Target, a cupin domain-containing protein from Arthrobacter: MSVKTAEWFSAPGLELEHQPIPAADVLAGNPGTAIRELEPLDGASVGIWEMTPGTATDTEAEEVFVVLSGKARIEFLDTGDFLDIAAGDVVRLRAGQRTAWTVTQTLRTVYFASE
Starting binder, a nanobody (a single antibody domain): EVQLQASGGGLVQAGGSLRLSCAASGRTSEIYAMAWFRQAPGKEREFVTAITWSDGSTSYTDSVKGRFTISRDNAKNTVYLEMNSLKPEDTAVYYCATGPNKRGRRPSSRSRYDYWGQGTQVTVSS

Backbone model:
């Protein structure tokens, strides 16, 4: 019987399977998304998320994410505010925010979200 | 739009087994995961199990671990719930649900699933 001290993997090197974003949510291009879910941390969902180039709308969960790679703009549709994000950025989103994501270079993040 | 049809419910004695099916039709390219929820009379709808299309990973609520098994048939866009060692506490209407991937939503979260079936009744007598 072996005992593992910790579990690990390389998030940038992880292969992900993309699904097209539903057409009703797409504003431009043909973007897709992929998710690898990890073990939750108590009440928080943890995972890797990726979106390919294009523009799509979403309704956000309560979360924090870190950009591992890529470039995007997040527009907050209710206020007109926006963020331009790239590798190393840490972003807090609030549940219920209506957003439009315009990805110009495939965006990969690590996210932590609560219900 | 995805339509879901759940079937396979019925009356069974405690200790017995049932197999539920949930067939998806319509825009099945929107399926990222499929789940079973259940609702007993007077209670809120609760998560039972889910399976993810991308890697086949599964999750189960604690009270059904070891007794229930979710599986899928990709060619038929169908998921199955094999329920063994049934208890009267498992009596409920069982609903299947599905939707596209959504960041930040746990498999047990109802908000992860956009499309819901009408349900199938499972009754476990003592």
């Amino acid at each position: 019987m072996s005992v593992k001290t910790a579990e690990w993997f390389s998030a940038p090197g992880l292969e992900l399977e993309h699904q097209p974003i539903p057409a009703a949510d797409v504003l431009a291009g043909n973007p897709g998304t992929a998710i690898r879910e990890l073990e939750p941390l108590d009440g928080a969902s943890v995972g890797i998320w990726e979106m390919t180039p294009g523009t799509a709308t979403d309704t956000e969960a309560e979360e924090v994410f870190v950009v591992l790679s890529g470039k995007a703009r997040i527009e907050f549709l209710d206020t007109g505010d926006f963020l331009d994000i790239a590798a190393g950025d840490v972003v807090r989103l609030r549940a219920g925010q209506r957003t439009a994501w315009t990805v110009t270079q495939t965006l990969r993040t690590v996210y932590f979200a609560s219900e | 739009e995805v339509q879901l049809q759940a079937s396979g419910g019925g009356l069974v004695q405690a200790g017995g087994s049932l197999r539920l099916s949930c067939a998806a039709s319509g825009r099945t390219s929107e399926i990222y995961a499929m789940a079973w929820f259940r609702q007993a009379p007077g209670k809120e709808r609760e998560f039972v199990t889910a399976i993810t299309w991308s890697d086949g990973s599964t999750s189960y609520t604690d009270s059904v671990k070891g007794r229930f098994t979710i599986s899928r048939d990709n060619a038929k866009n169908t998921v199955y719930l094999e329920m063994n060692s049934l208890k009267p506490e498992d009596t409920a209407v069982y609903y299947c649900a599905t939707g596209p991937n959504k960041r930040g939503r746990r498999p047990s979260s109802r908000s992860r699933y956009d499309y819901w079936g009408q349900g199938t009744q499972v009754t476990v007598s003592s």

Residues were numbered sequentially along each chain as shown, not by an antibody scheme. All structures and outcomes here were computed by a model; no binding was measured in the laboratory.

The site combined several surfaces. A loop of the target offered Gln19 and the prolines Pro20 and Pro22. Strands beside it carried Thr33, Ile35 and the acidic Glu37. Further along lay a pocket with aromatic walls, Trp49, Trp101 and Tyr111, and two acids, Glu60 and Glu63. Glu115 sat at the end of the chain.

The starting nanobody met this site with two loops. In CDR1, Ser29, Glu30 and Ile31 all made backbone hydrogen bonds to the target's Gln19. In CDR3, Arg103 filled the acidic, aromatic pocket, Arg112 formed a salt bridge with Glu37, and Asn101 bonded to Gln19 and Thr33. Each mutant below was compared with the parent sequence, meaning the best design up to that point.

## Serine 109 to leucine

Ser109, in the nanobody's CDR3, hydrogen-bonded to the target's Glu115. The change put a larger, nonpolar side chain there. This mutant was predicted to bind more weakly, and the parent sequence was kept. The model gave no dependable placement for Leu109, so its contacts cannot be read. Leucine's side chain cannot hydrogen-bond, and it is bulkier than serine's; either may have counted against it.

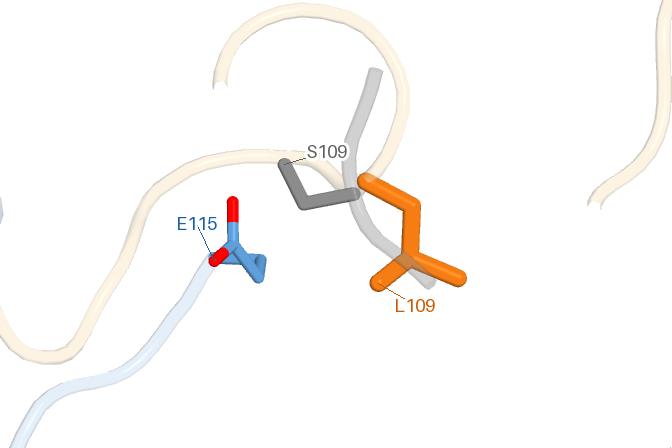
Serine 109 to leucine near the target's Glu115, with the old side chain in gray, the new one in orange, the target in blue, and the mutant laid onto the earlier pose. Throughout, dashed lines are the polar contacts of just the one model drawn; the discussion ignores those that don't recur across predictions.

## Glutamate 30 to tyrosine

Glu30, in CDR1, made a backbone hydrogen bond to the target's Gln19 and rested its side chain against Pro22. With tyrosine there, the nanobody was predicted to bind much more tightly, and the mutant became the parent sequence. Tyr30 lay against both Pro20 and Pro22, and its side chain hydrogen-bonded to the backbone of Ala23. Nearby, Ser29 now touched Pro20 and Tyr32 hydrogen-bonded to Glu37, while Arg106 lost a backbone hydrogen bond to Glu115. A large, uncharged side chain probably suited the prolines better than a charged one.

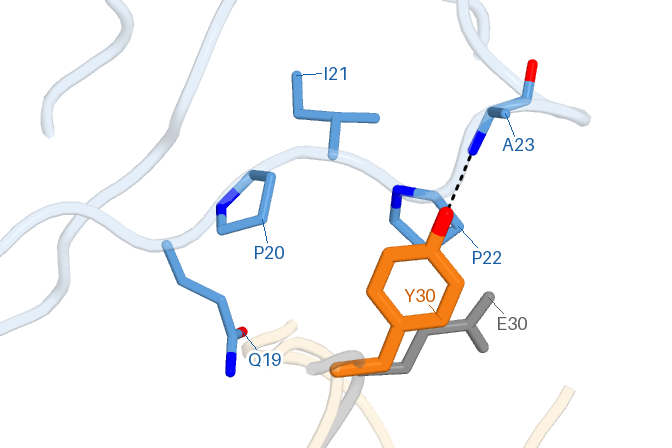
Glutamate 30 to tyrosine beside the target's Gln19, Pro20, Ile21, Pro22 and Ala23.

## Glycine 104 to methionine

Gly104 sat in CDR3 next to Arg103, in only light contact with the target's Ser45, Ala61, Tyr111, Ala113 and Glu115. The change gave this position a long side chain. The mutant was predicted to bind much more weakly and was not carried forward. No reliable position emerged for Met104. Glycine has no side chain, so the likely problem was added bulk.

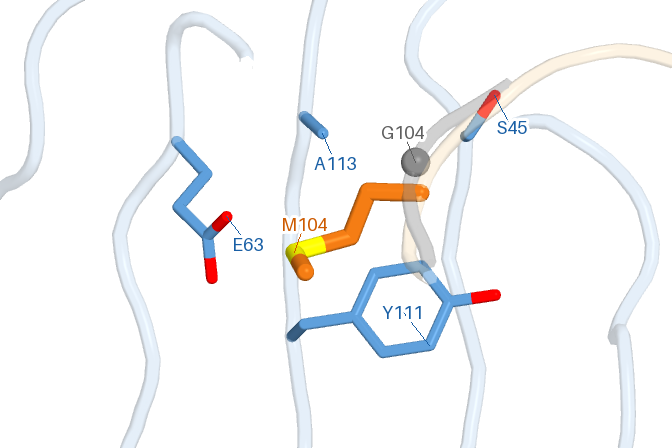
Glycine 104 to methionine near the target's Ser45, Glu63, Tyr111 and Ala113.

## Isoleucine 31 to threonine

Ile31, in CDR1, held the target's Gln19 through a backbone hydrogen bond. Replacing it with threonine gave a mutant predicted to bind much more weakly, so the parent sequence stood. Thr31 only grazed Gln19 and the backbone bond was gone, although Arg106 regained its own to Glu115. The lost bond may have contributed, but the contacts do not explain so large a drop.

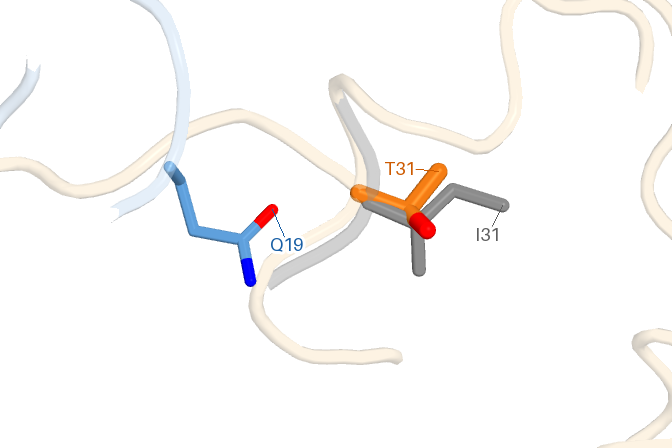
Isoleucine 31 to threonine beside the target's Gln19.

## Asparagine 101 to phenylalanine

Asn101, in CDR3, was richly bonded: a backbone hydrogen bond to the target's Gln19, further hydrogen bonds to Gln19 and Thr33, and packing against Thr33 and Ile35. The phenylalanine mutant was predicted to bind more weakly and was set aside. Phe101 touched Ile35 and Trp49 but kept none of those hydrogen bonds. Tyr32 gained contact with Ile35, and Arg106 a backbone hydrogen bond to Glu115. The ring was perhaps too large to keep the close fit at Gln19 and Thr33.

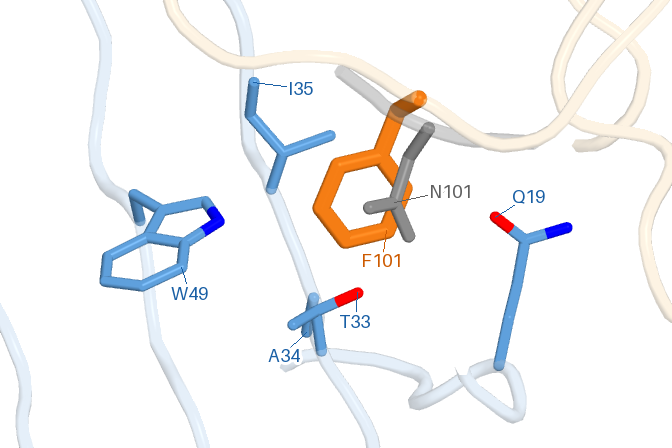
Asparagine 101 to phenylalanine near the target's Gln19, Thr33, Ala34, Ile35 and Trp49.

## Tyrosine 30 to alanine

This change cut Tyr30 back to a very small side chain. The tyrosine had covered the target's Pro20 and Pro22 and hydrogen-bonded to the backbone of Ala23. Its removal was predicted to make the nanobody bind much more weakly, and the parent sequence remained. Ala30 kept only a backbone hydrogen bond to Gln19. Ser29 lost Pro20, Tyr32 lost its bond to Glu37, and Pro100 lost Pro22, while Arg106 gained a backbone bond to Glu115. Alanine was probably too small to cover the prolines.

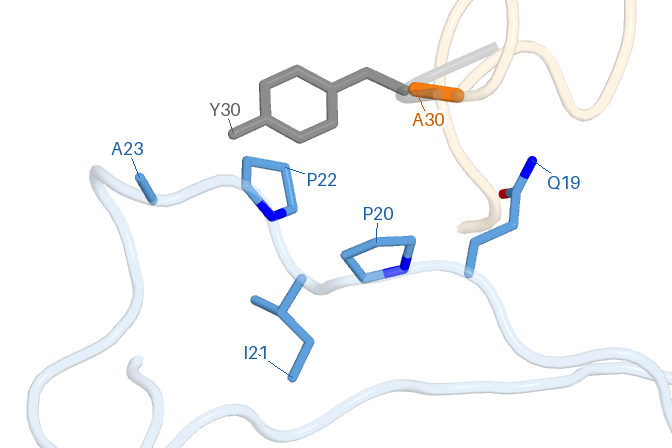
Tyrosine 30 to alanine beside the target's Gln19, Pro20, Ile21, Pro22 and Ala23.

## Tyrosine 32 to leucine

Tyr32, in CDR1, hydrogen-bonded to the target's Glu37. Leucine in its place was predicted to bind much more weakly, and the change was dropped. Leu32 rested on Gln19 instead. Ile31 lost its backbone hydrogen bond to Gln19, and Asn101 lost its hydrogen bonds to Thr33. Leucine has no hydroxyl group, so it could not replace the bond to Glu37, which may be part of the reason.

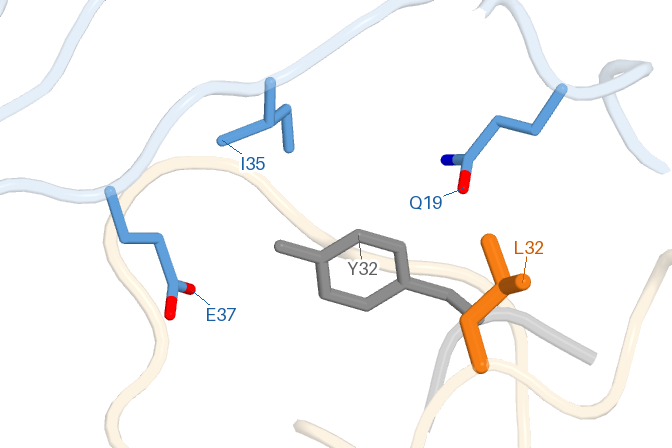
Tyrosine 32 to leucine near the target's Gln19, Ile35 and Glu37.

## Tyrosine 30 to valine

Here Tyr30, with its contacts to the target's Pro20, Pro22 and the backbone of Ala23, gave way to a mid-sized nonpolar side chain. Predicted binding was about the same, and the parent sequence was retained. Val30 touched only Pro20, but the nanobody's first residue, Glu1, moved in to contact Pro22 and Ala23 and hydrogen-bonded to the backbone of Ala23. Those contacts may have made up for the ones lost with the ring.

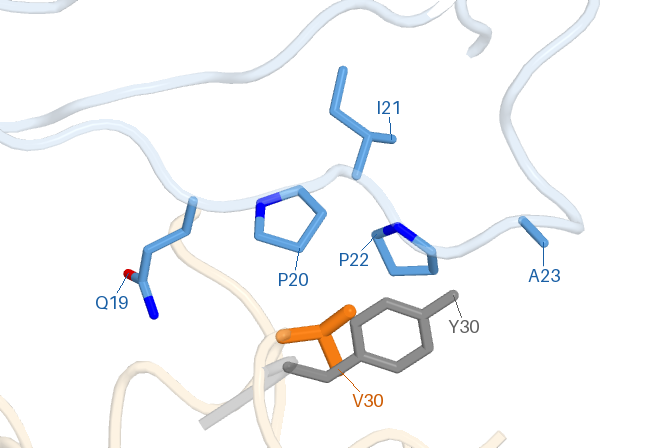
Tyrosine 30 to valine beside the target's Gln19, Pro20, Ile21, Pro22 and Ala23.

## Tyrosine 30 to arginine

The same tyrosine, lying on the target's Pro20 and Pro22, was replaced with a long, positively charged side chain. This mutant was predicted to bind much more weakly and went no further. The model could not place Arg30 with any certainty. A charge facing two prolines, with no acidic partner seen there, is a plausible cause.

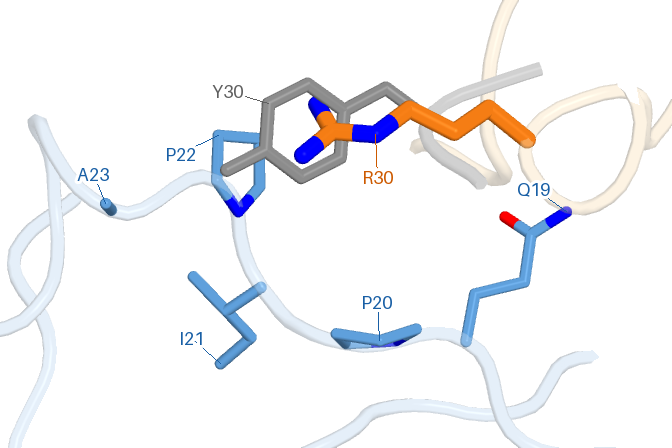
Tyrosine 30 to arginine beside the target's Gln19, Pro20, Ile21, Pro22 and Ala23.

## Glycine 104 to glutamine

Gly104, lightly touching the target's Ser45, Ala61, Tyr111, Ala113 and Glu115, was changed to a long polar residue. The result was predicted to bind much more weakly, leaving the parent sequence in place. Again no trustworthy position was found for the new side chain. Methionine is nonpolar and glutamine polar, so the bulk they share is the likelier difficulty.

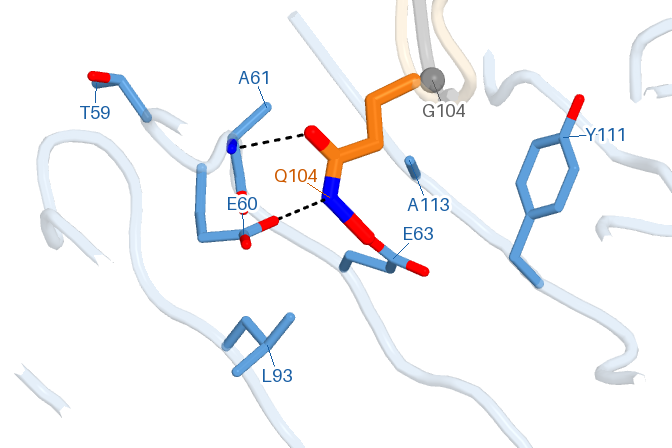
Glycine 104 to glutamine near the target's Thr59, Glu60, Ala61, Glu63, Leu93, Tyr111 and Ala113.

## Serine 109 to arginine

Ser109 hydrogen-bonded to the target's Glu115, and the change put a positive charge near that acid. Even so, the mutant was predicted to bind much more weakly, and it was not adopted. Arg109 had no clear placement. Opposite charges alone did not rescue the position; like leucine, arginine is much larger than serine, and size may be the common fault.

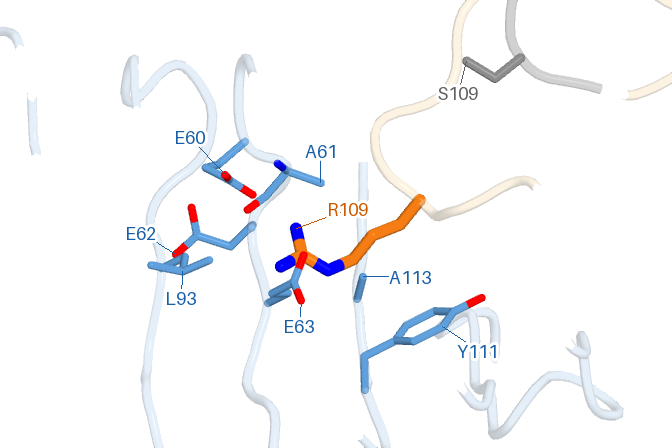
Serine 109 to arginine, laid onto the earlier pose, near the target's Glu60, Ala61, Glu62, Glu63, Leu93, Tyr111 and Ala113.

## Asparagine 101 to isoleucine

Asn101 was still bonded to the target's Gln19 and Thr33 and packed against Thr33 and Ile35. Changed to isoleucine, the nanobody was predicted to bind more tightly, and this mutant became the parent sequence. Ile101 kept the backbone hydrogen bond to Gln19 and packed against Gln19, Thr33, Ala34 and Ile35. Tyr32 also reached Ile35, and Arg106 regained its backbone bond to Glu115. A compact nonpolar side chain seemingly suited this patch, even at the cost of asparagine's other hydrogen bonds.

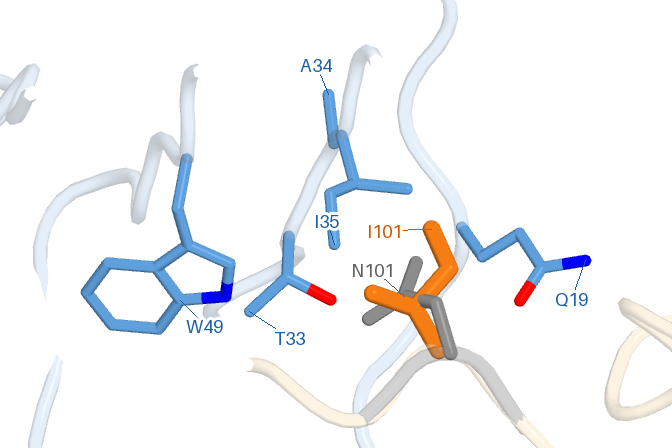
Asparagine 101 to isoleucine near the target's Gln19, Thr33, Ala34, Ile35 and Trp49.

## Isoleucine 101 to threonine

Ile101, packed against the target's Gln19, Thr33, Ala34 and Ile35, was changed to threonine, which is smaller and more polar. The mutant was predicted to bind much more weakly, and isoleucine stayed. Thr101 kept the backbone hydrogen bond to Gln19 and added a hydrogen bond to Thr33, but packed only against Ile35. Arg105 also lost contact with Ala61. The new hydrogen bond apparently did not repay the lost nonpolar contact.

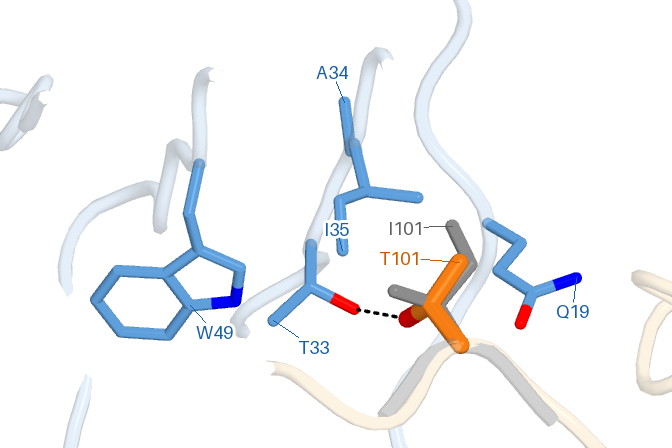
Isoleucine 101 to threonine near the target's Gln19, Thr33, Ala34, Ile35 and Trp49.

## Arginine 105 to leucine

Arg105, in CDR3, used its side chain to hydrogen-bond to the backbone of the target's Thr59 and also lay against Ala61. Without the arginine, the nanobody was predicted to bind more weakly, so the change was not kept. Leu105 made only glancing contact with Glu37, Ser45 and Glu115. Its nonpolar side chain could not supply the hydrogen bond, which probably mattered.

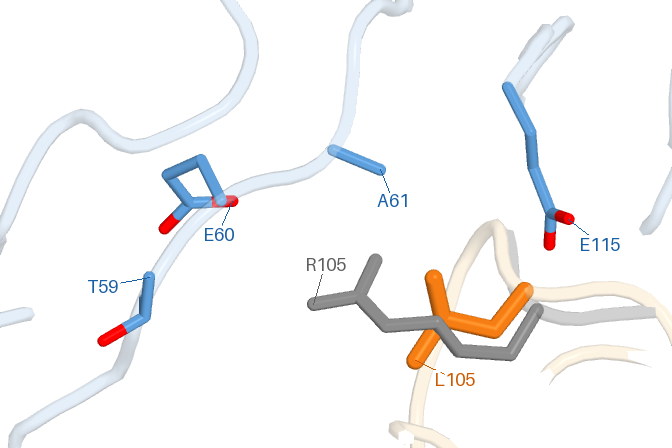
Arginine 105 to leucine near the target's Thr59, Glu60, Ala61 and Glu115.

## Serine 29 to aspartate

Ser29, in CDR1, rested against the target's Pro20. The aspartate mutant was predicted to bind more tightly and became the parent sequence. Asp29 kept Pro20 and added a backbone hydrogen bond to Gln19. That bond may have helped, but it came from the backbone, and the contacts show no direct role for the new negative charge.

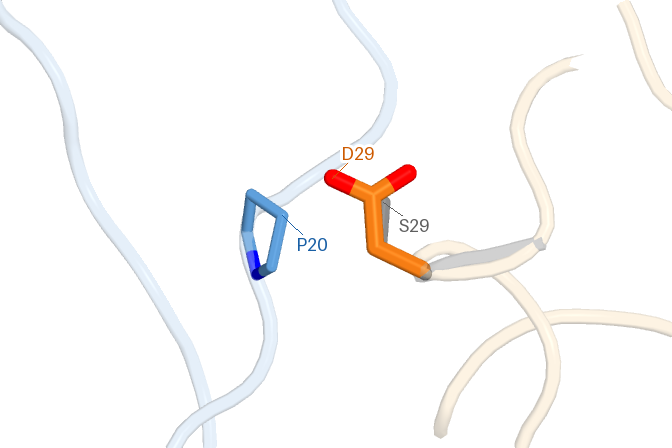
Serine 29 to aspartate beside the target's Pro20.

## Arginine 103 to tyrosine

Arg103, in CDR3, packed against the target's Trp49, Glu63, Trp101 and Tyr111 and formed salt bridges with Glu60 and Glu63. Tyrosine in this pocket was predicted to bind much more weakly, and the parent sequence held. Tyr103 still touched Trp49, Glu63 and Tyr111 and hydrogen-bonded to Glu63, while Arg105 lost Ala61. Tyrosine carries no positive charge, so both salt bridges were gone, the likeliest reason for the drop.

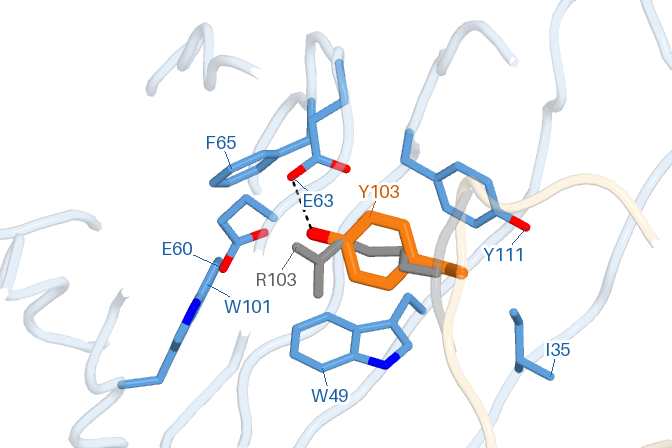
Arginine 103 to tyrosine near the target's Ile35, Trp49, Glu60, Glu63, Phe65, Trp101 and Tyr111.

## Arginine 110 to glutamate

Arg110, also in CDR3, had no steady contact with the target. Reversing its charge left predicted binding essentially unchanged, and the change was not carried forward. Glu110 made no steady contact either; the one listed difference was that Arg105 no longer touched Ala61. A side chain that does not meet the target would be expected to matter little.

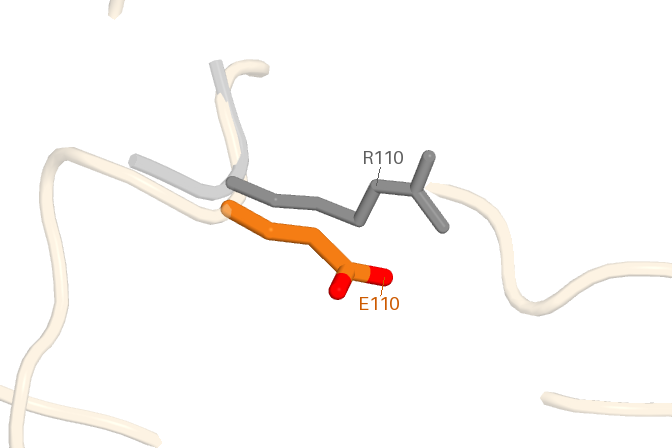
Arginine 110 to glutamate, with no target residue close enough to be drawn.

## Tyrosine 30 to glutamate

This change returned position 30 to its starting residue, now alongside Asp29 and Ile101. Tyr30 had covered the target's Pro20 and Pro22 and hydrogen-bonded to the backbone of Ala23. The mutant was predicted to bind more weakly, and tyrosine was kept. Glu30 touched only Pro22, and Asp29 lost its backbone hydrogen bond to Gln19. A charged side chain again appeared to suit the prolines poorly.

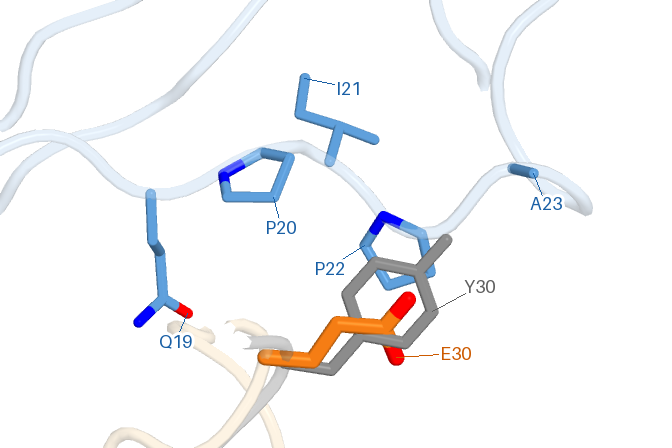
Tyrosine 30 to glutamate beside the target's Gln19, Pro20, Ile21, Pro22 and Ala23.

## The final design

The best design overall was the parent sequence carrying Asp29, Tyr30 and Ile101. It was predicted to bind much more tightly than the starting nanobody.

Final binder: EVQLQASGGGLVQAGGSLRLSCAASGRTDYIYAMAWFRQAPGKEREFVTAITWSDGSTSYTDSVKGRFTISRDNAKNTVYLEMNSLKPEDTAVYYCATGPIKRGRRPSSRSRYDYWGQGTQVTVSS

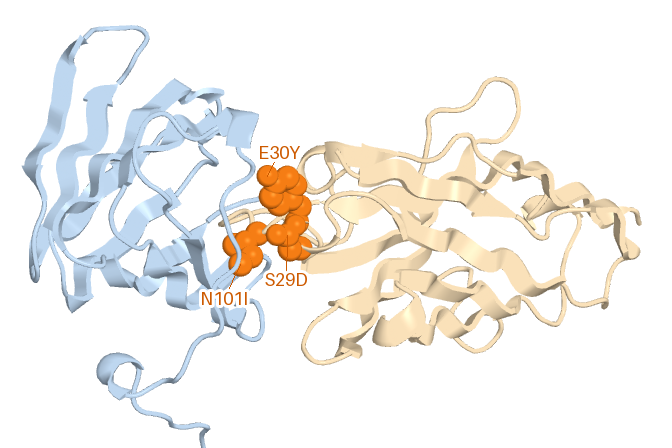
The whole final complex, with the target in pale blue, the nanobody in pale orange, and the side chains at positions 29, 30 and 101 as orange spheres.

## What this target wants from a binder

The predictions favored a nanobody that covered the target's proline loop with CDR1 and filled its acidic pocket with CDR3. At position 30, facing Pro20 and Pro22, they favored an uncharged side chain with some size. Tyrosine and valine came out level, alanine was too small, and glutamate and arginine both fared worse. Beside it, aspartate was favored over serine at 29, for reasons only partly visible. Isoleucine at 31 and tyrosine at 32 were each better left alone, though only one alternative was tried at each.

Position 101 favored a compact, nonpolar side chain against Thr33, Ala34 and Ile35. Isoleucine did better than asparagine, while phenylalanine and threonine fell short, so neither bulk nor an extra hydrogen bond was a substitute for fit.

In the pocket, the predictions favored a positive charge at 103, between Glu60 and Glu63 and among the aromatic residues. Arginine at 105 was favored over leucine, probably for its hydrogen bond to Thr59; its contact with Ala61 seemed less important, since losing it in the position 110 mutant made no difference.

The main things to avoid were bulk at 104 and 109, where glycine and serine outdid every larger residue tried, and charge against the prolines. Arginine 109 is a useful caution: placing a positive charge near an acid was not enough when the side chain may not have fitted. Position 110, away from the target, tolerated a complete reversal of charge and offered little to gain in the one change tried.